# Mutating an antibody Fv against a bacterial nucleotidyl transferase domain protein

The starting design is an antibody Fv that sits on a mostly helical patch of its target, a bacterial polymerase nucleotidyl transferase domain-containing protein. All structures and outcomes here are computed predictions, and no binding has been measured.

Target: MKIPQEKLSQLCQHWHIHKLSLFGSVLRDDFTADSDIDLLVEFELGFTPSFFKLHQIQEELSQLFDGRTIDLVTIKSLNHHIRERVLATAEVCYVAER

Starting design: VH: QVQLQESGPGLVKPSETLSLTCTVSGFSDTNYLYHWVRQAPGKGLEWLGVINVLGNTDYNTPFTSRLTISVDTSKNQFSLKLSSVTAADTAVYYCARNNLAGNMHWGQGTLVTVSS VL: EIVLTQSPDFQSVTPKEKVTITCRASQSVSSRLHWYQQKPDQSPKLLIKHATTLLSGIPSRFSGSGSGTDFTLTINSLEAEDAATYYCQQTQSPPVTFGQGTKLEIK

Predicted structure:
């Protein structure tokens, strides 16, 4: 799967995203054309969006991933039982400079 | 293709609570948004509020004290409760869902009349 | 709250003529402005999303333009079936709001 890095960077800068990482089935052998794209997001301090804006970010990311369904998850919303594993295995696809 | 169907009583007495349910074909753990919109006879469209599958809500300002929107993913339903109704709450009530591509799908609407 | 003001409120139109309906937002909605058609006793039908994108199955005589605060719905050659009420809607920020509507009738 190719990610348009320039467009991804512009989107992340616009939404004040500090770090965006892939996790879940996209990193495994059981990933299919019907699978969701799981993304772990960290926002810059003071820029945590409402659930309405989070849905808008998911919409824009979906367009970058060829219309695939995006599941955008913050660290705080991760299930406590899987958080450590997700953080250890996630693959960074964007991080803000500075 | 998603289908939405409103159900509930068509007649509600003043001061009571209006209660409606929207049944959705194929609820998803995807973060779609589910809306309630109403239209008084001969009037325009009025957005009431929105819920996601996690239960997060946002309500239109005039309704914040009277409106509750809830979701039951095990039944593929989301619902509306509007308390202390008056004749001004008489309207066709629509449920709707928008997907991540910006497409909006609407139920057929149900008329609720507030009358003694 | 973002107020959407449509113009005109009502228009009686001869078939085959061009129709222009405007929607003005009280503050920028970027491109998150959508157009609906509603016929009597029917649900609203989404015609155009994100200001300019025509939905599948909608005739090409419909088009949308604008961004920010000033938006236009155009029907290039009116057909009898286009008699309806038209609404703009913004989804930039809650509360989601609609314009007051524009009713089109056939002369």

Numbering is sequential along each chain, and antibody residues are marked VH or VL.

Target F51 is surrounded by VH L33, V50, N52, N56 and D58, while target F52 lies against VH L33 and VL P94 and V96. VH L33 and L100 both touch target H55. On the polar side, the backbones of VL T91 and Q92 hydrogen-bond to target Q56. VL R32 forms salt bridges with target E59 and E60, and E59 also hydrogen-bonds to VL H50 and the backbone of VH G102.

Each candidate is made from, and compared with, the incumbent: the best design so far.

## VL R32S

What happens when this CDR-L1 arginine becomes serine?

Result: The modelled interaction gets much weaker. Arginine rests against target Q56 and pairs with E59 and E60, whereas the serine candidate cannot be placed reliably. Losing the positive charge beside two glutamates is the likely cause.

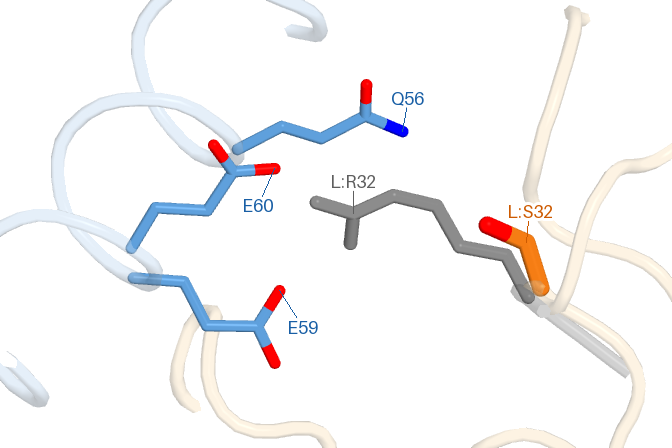
VL R32S is overlaid on the earlier pose, with the old side chain gray, the new one orange and target Q56, E59 and E60 blue. In every panel, a dashed line is a polar contact in that particular model; only those that persist from model to model count as bonds in the text.

## VL T91W

How does tryptophan fare in place of this CDR-L3 threonine?

Result: The candidate is predicted to bind more weakly. Threonine bonds to target Q56 through its backbone, which tryptophan could also do, yet no dependable pose emerges. The large ring may crowd the site.

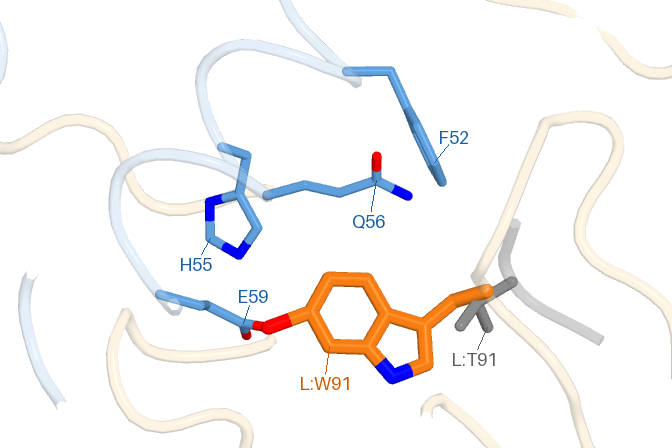
VL T91W is shown with target F52, H55, Q56 and E59.

## VH N31S and VL T91N

What if that threonine becomes asparagine and a CDR-H1 asparagine becomes serine?

Result: Predicted binding is far weaker. In the incumbent, VH N31 only grazes target H55 and Q58, and VL T91 bonds to target Q56. The candidate's placement is uncertain, and neither mutation can be blamed separately.

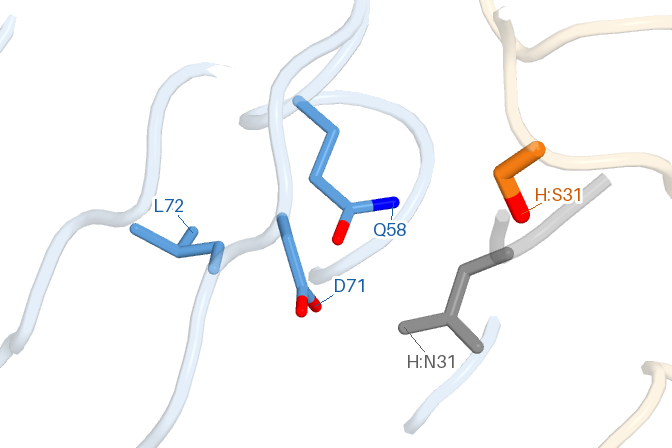
VH N31S is overlaid on the earlier pose near target Q58, D71 and L72.

## VH N52I

What does isoleucine do in place of this CDR-H2 asparagine?

Result: It greatly weakens the modelled interaction. Asparagine lies against target F51, while isoleucine leaves the pose unresolved. Hydrophobic side chains often suit phenylalanine, but this branched one may not fit the space.

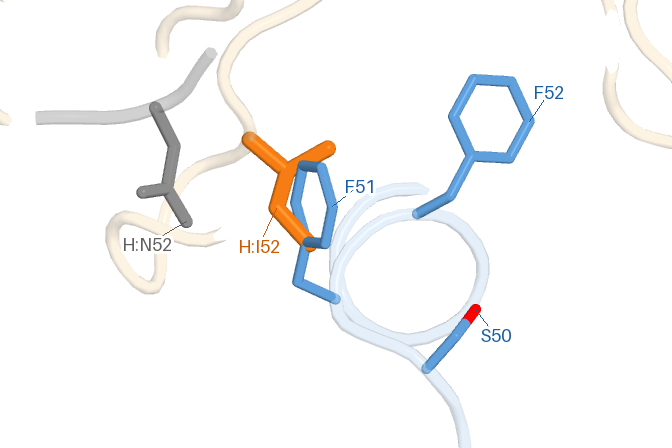
VH N52I is overlaid on the earlier pose beside target S50, F51 and F52.

## VH N56V and VH T57V

How do two adjacent valines in CDR-H2 compare?

Result: This pair is predicted to bind much more weakly. VH N56 contacts target F51 and VH T57 brushes it, but the valines yield no trustworthy pose. One or both may distort the loop around the ring.

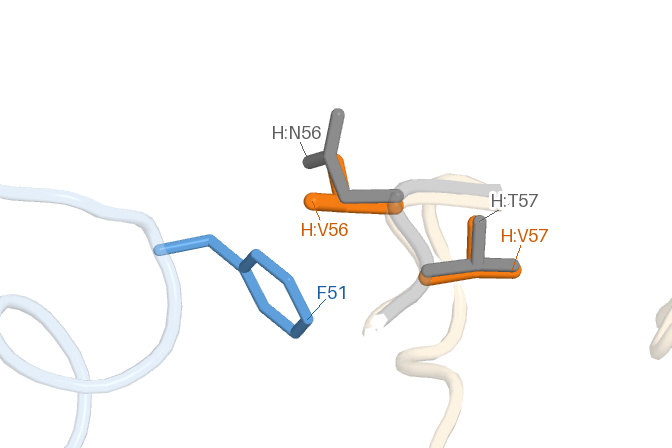
VH N56V and T57V are overlaid on the earlier pose beside target F51.

## VL S93D

What follows from replacing this CDR-L3 serine with aspartate?

Result: The modelled interaction gets stronger, and the candidate becomes the incumbent. Serine has no consistent partner, whereas aspartate forms a salt bridge with target K53. The VL Q92 backbone also gains a hydrogen bond to that lysine. Engaging a previously unused charge probably explains the gain.

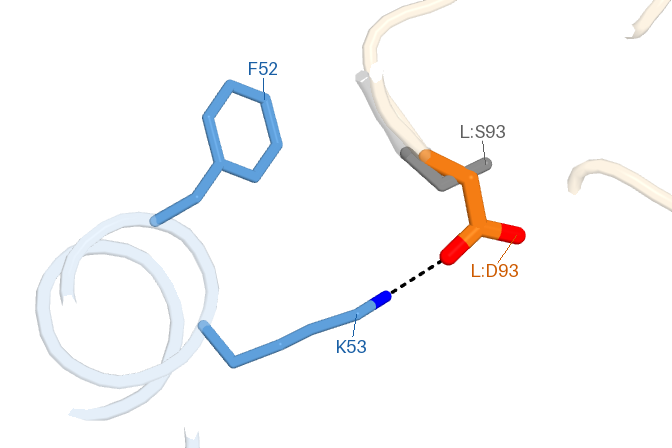
VL S93D is shown with target F52 and K53.

## VH L33N

What if this CDR-H1 leucine becomes asparagine, similar in size but polar?

Result: Much weaker binding is predicted. Leucine touches target F51, F52 and H55, but asparagine reaches only F51, and the Fv sits differently. A nonpolar side chain seems to hold the three rings better.

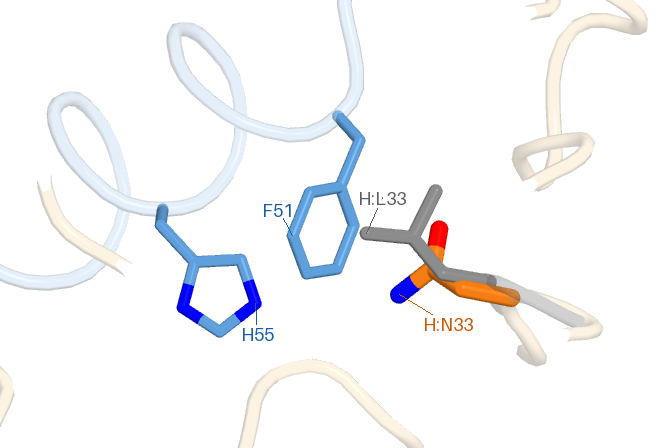
VH L33N appears with target F51 and H55, the old binder overlaid on the new pose.

## VH T30R

How does arginine compare with threonine here in CDR-H1?

Result: Predicted binding is about the same, so the incumbent stays. Packing against target T69 gives way to a salt bridge with D36. Hydrogen bonds also appear from the VH N99 backbone to target H55 and from VL H50 to target Q63. The contacts do not explain why these additions bring no gain.

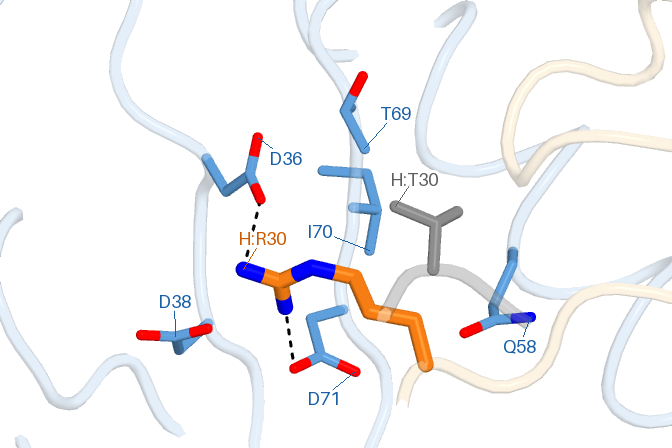
VH T30R is shown with target D36, D38, Q58, T69, I70 and D71.

## VL Q92Y

What is the effect of swapping this CDR-L3 glutamine for tyrosine?

Result: The modelled interaction is essentially unchanged, and the mutation is not kept. Both residues bond to target K53 and Q56 through the backbone, which presumably makes the side chain less important.

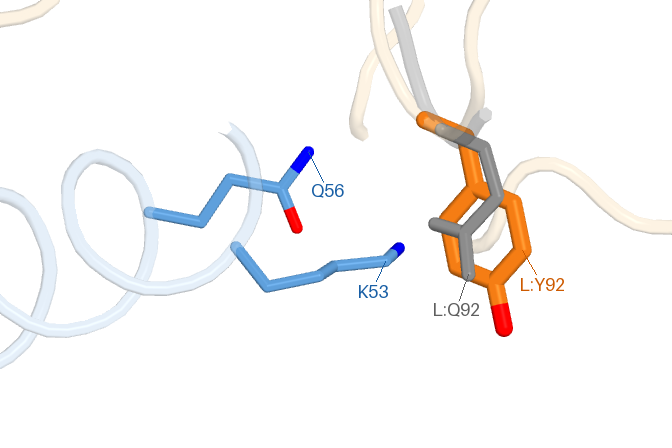
VL Q92Y is shown with target K53 and Q56.

## VL R32E

What happens with glutamate in place of the CDR-L1 arginine?

Result: The Fv is predicted to bind far more weakly. Glutamate cannot reproduce the salt bridges to target E59 and E60, and no reliable pose is found. Repulsion may contribute, although the serine candidate suggests that losing arginine is enough.

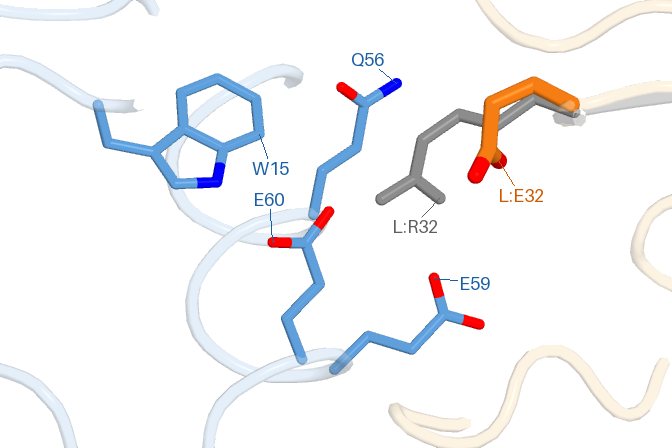
VL R32E is overlaid on the earlier pose near target W15, Q56, E59 and E60.

## VL P94L

How does leucine fare in place of this CDR-L3 proline?

Result: The candidate is predicted to bind more tightly, so VL P94L joins VL S93D in the incumbent. Both proline and leucine lie against target F52, but leucine may cover the ring better. Elsewhere, VL V96 loses contact with that ring, VH N31 settles against target Q58, and the VH N99 backbone bonds to target H55.

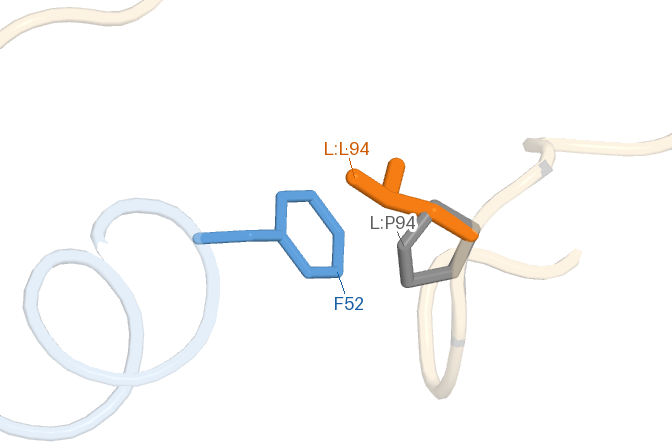
VL P94L is shown with target F52.

## VH L100I and VH G102A

What do leucine to isoleucine and glycine to alanine do together in CDR-H3?

Result: The modelled interaction gets weaker. Leucine touches target H55 and Q58, and isoleucine keeps only Q58. Glycine's backbone bond to target E59 dwindles to a glancing contact with alanine. The bonds from VH N99 to target H55 and VL H50 to target E59 also disappear. Either mutation could be disturbing the loop's fit.

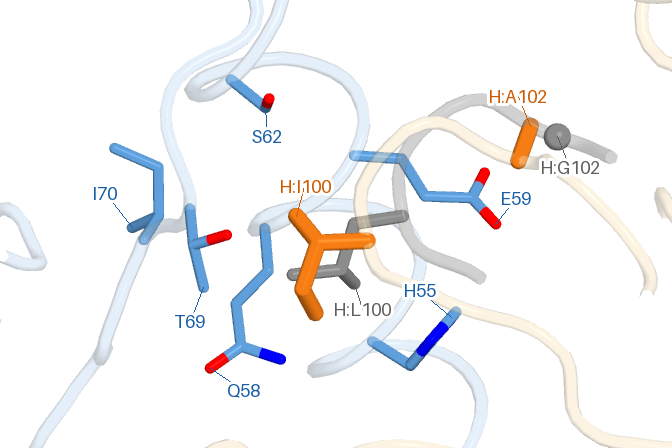
VH L100I and G102A are shown with target H55, Q58, E59, S62, T69 and I70.

## VH L33I and VH N56P

What about isoleucine in CDR-H1 combined with proline in CDR-H2?

Result: Predicted binding weakens. The pose changes, and isoleucine retains target F51 but lacks leucine's contacts with F52 and H55. Proline meets target T48 and S50, where asparagine meets F51. The enclosure of the rings probably loosens, though each mutation's share is unknown.

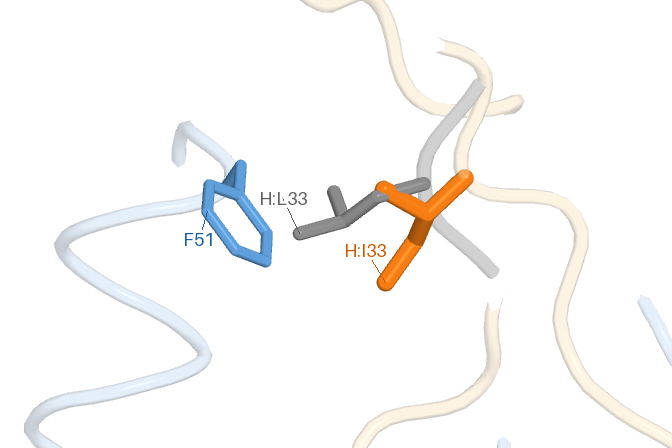
VH L33I appears with target F51, the old binder overlaid on the new pose.

## VH L33Q and VH L100I

What if these two leucines become glutamine and isoleucine?

Result: The modelled interaction becomes far weaker. Glutamine keeps target F51 and H55 but loses F52. Isoleucine leaves target H55, keeps Q58 and adds T69, I70 and D71. VL R32 gains a bond to the backbone of target Q56, while VH G102 loses its bond to target E59. The new contacts apparently cannot replace the central ones.

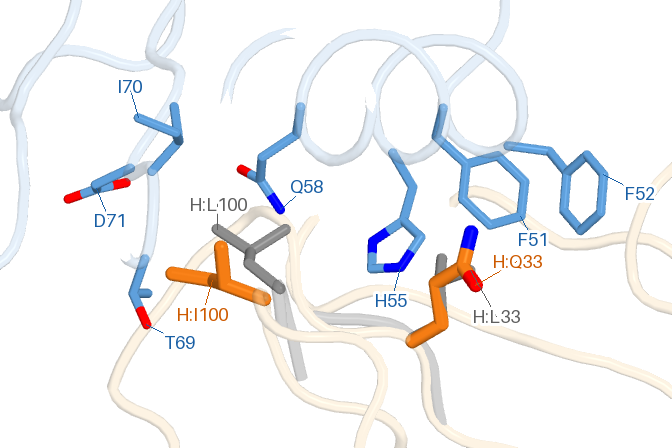
VH L33Q and L100I appear with target residues including F51, F52, H55 and Q58, the old binder overlaid on the new pose.

## VH T57A and VH N99D

How does alanine in CDR-H2 fare alongside aspartate in CDR-H3?

Result: Tighter binding is predicted, and both mutations enter the incumbent. Alanine skims target F51 as threonine does, and aspartate keeps asparagine's backbone bond to target H55. These contacts do not explain the gain, and neither mutation can be credited alone.

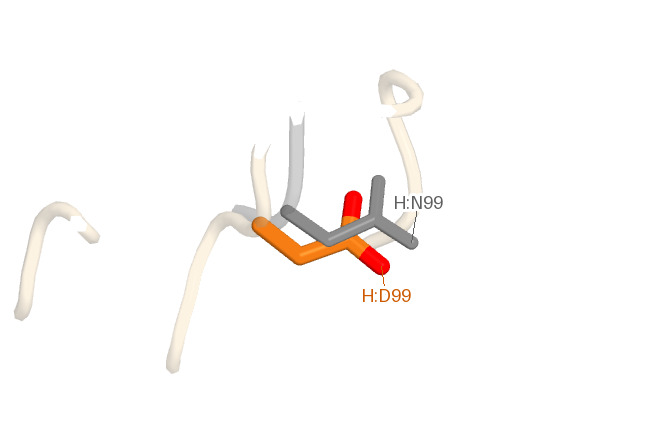
VH N99D is shown with no target residue close enough to draw.

## The final design

The best design overall carries VL S93D, VL P94L, VH T57A and VH N99D. Its interface is modelled with confidence, and it is predicted to bind much more tightly than the start.

Final design: VH: QVQLQESGPGLVKPSETLSLTCTVSGFSDTNYLYHWVRQAPGKGLEWLGVINVLGNADYNTPFTSRLTISVDTSKNQFSLKLSSVTAADTAVYYCARNDLAGNMHWGQGTLVTVSS VL: EIVLTQSPDFQSVTPKEKVTITCRASQSVSSRLHWYQQKPDQSPKLLIKHATTLLSGIPSRFSGSGSGTDFTLTINSLEAEDAATYYCQQTQDLPVTFGQGTKLEIK

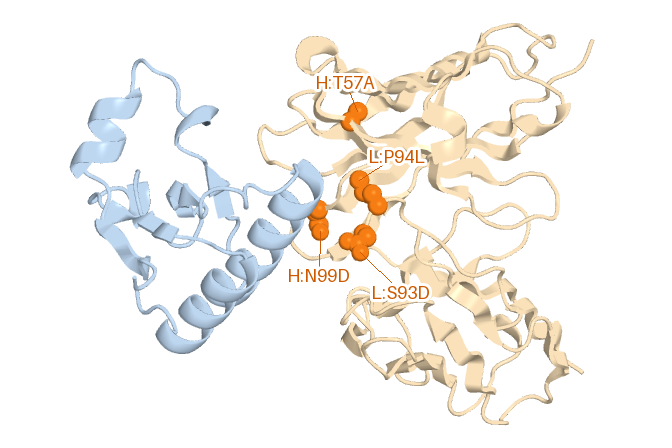
The final complex has the target pale blue, the binder pale orange and the side chains that differ from the start as orange spheres.

## What this target wants from a binder

The predictions favor close packing around target F51, F52 and H55, with leucines at VH 33, VH 100 and VL 94 and the asparagines at VH 52 and 56 retained. They also favor complementary charges: arginine at VL 32 for target E59 and E60, and aspartate at VL 93 for target K53.

Backbone hydrogen bonds from VL 91, VL 92, VH 99 and VH 102 complete the interface. VL 92 tolerates tyrosine, whereas VL 91 does best with threonine among the residues tried. Support for VH N56, A57, D99, L100 and G102 comes only from paired mutations.

The predictions argue against removing the VL 32 arginine, making VH 33 polar, putting a bulky ring at VL 91, or introducing beta-branched hydrophobic residues in CDR-H2 beside target F51.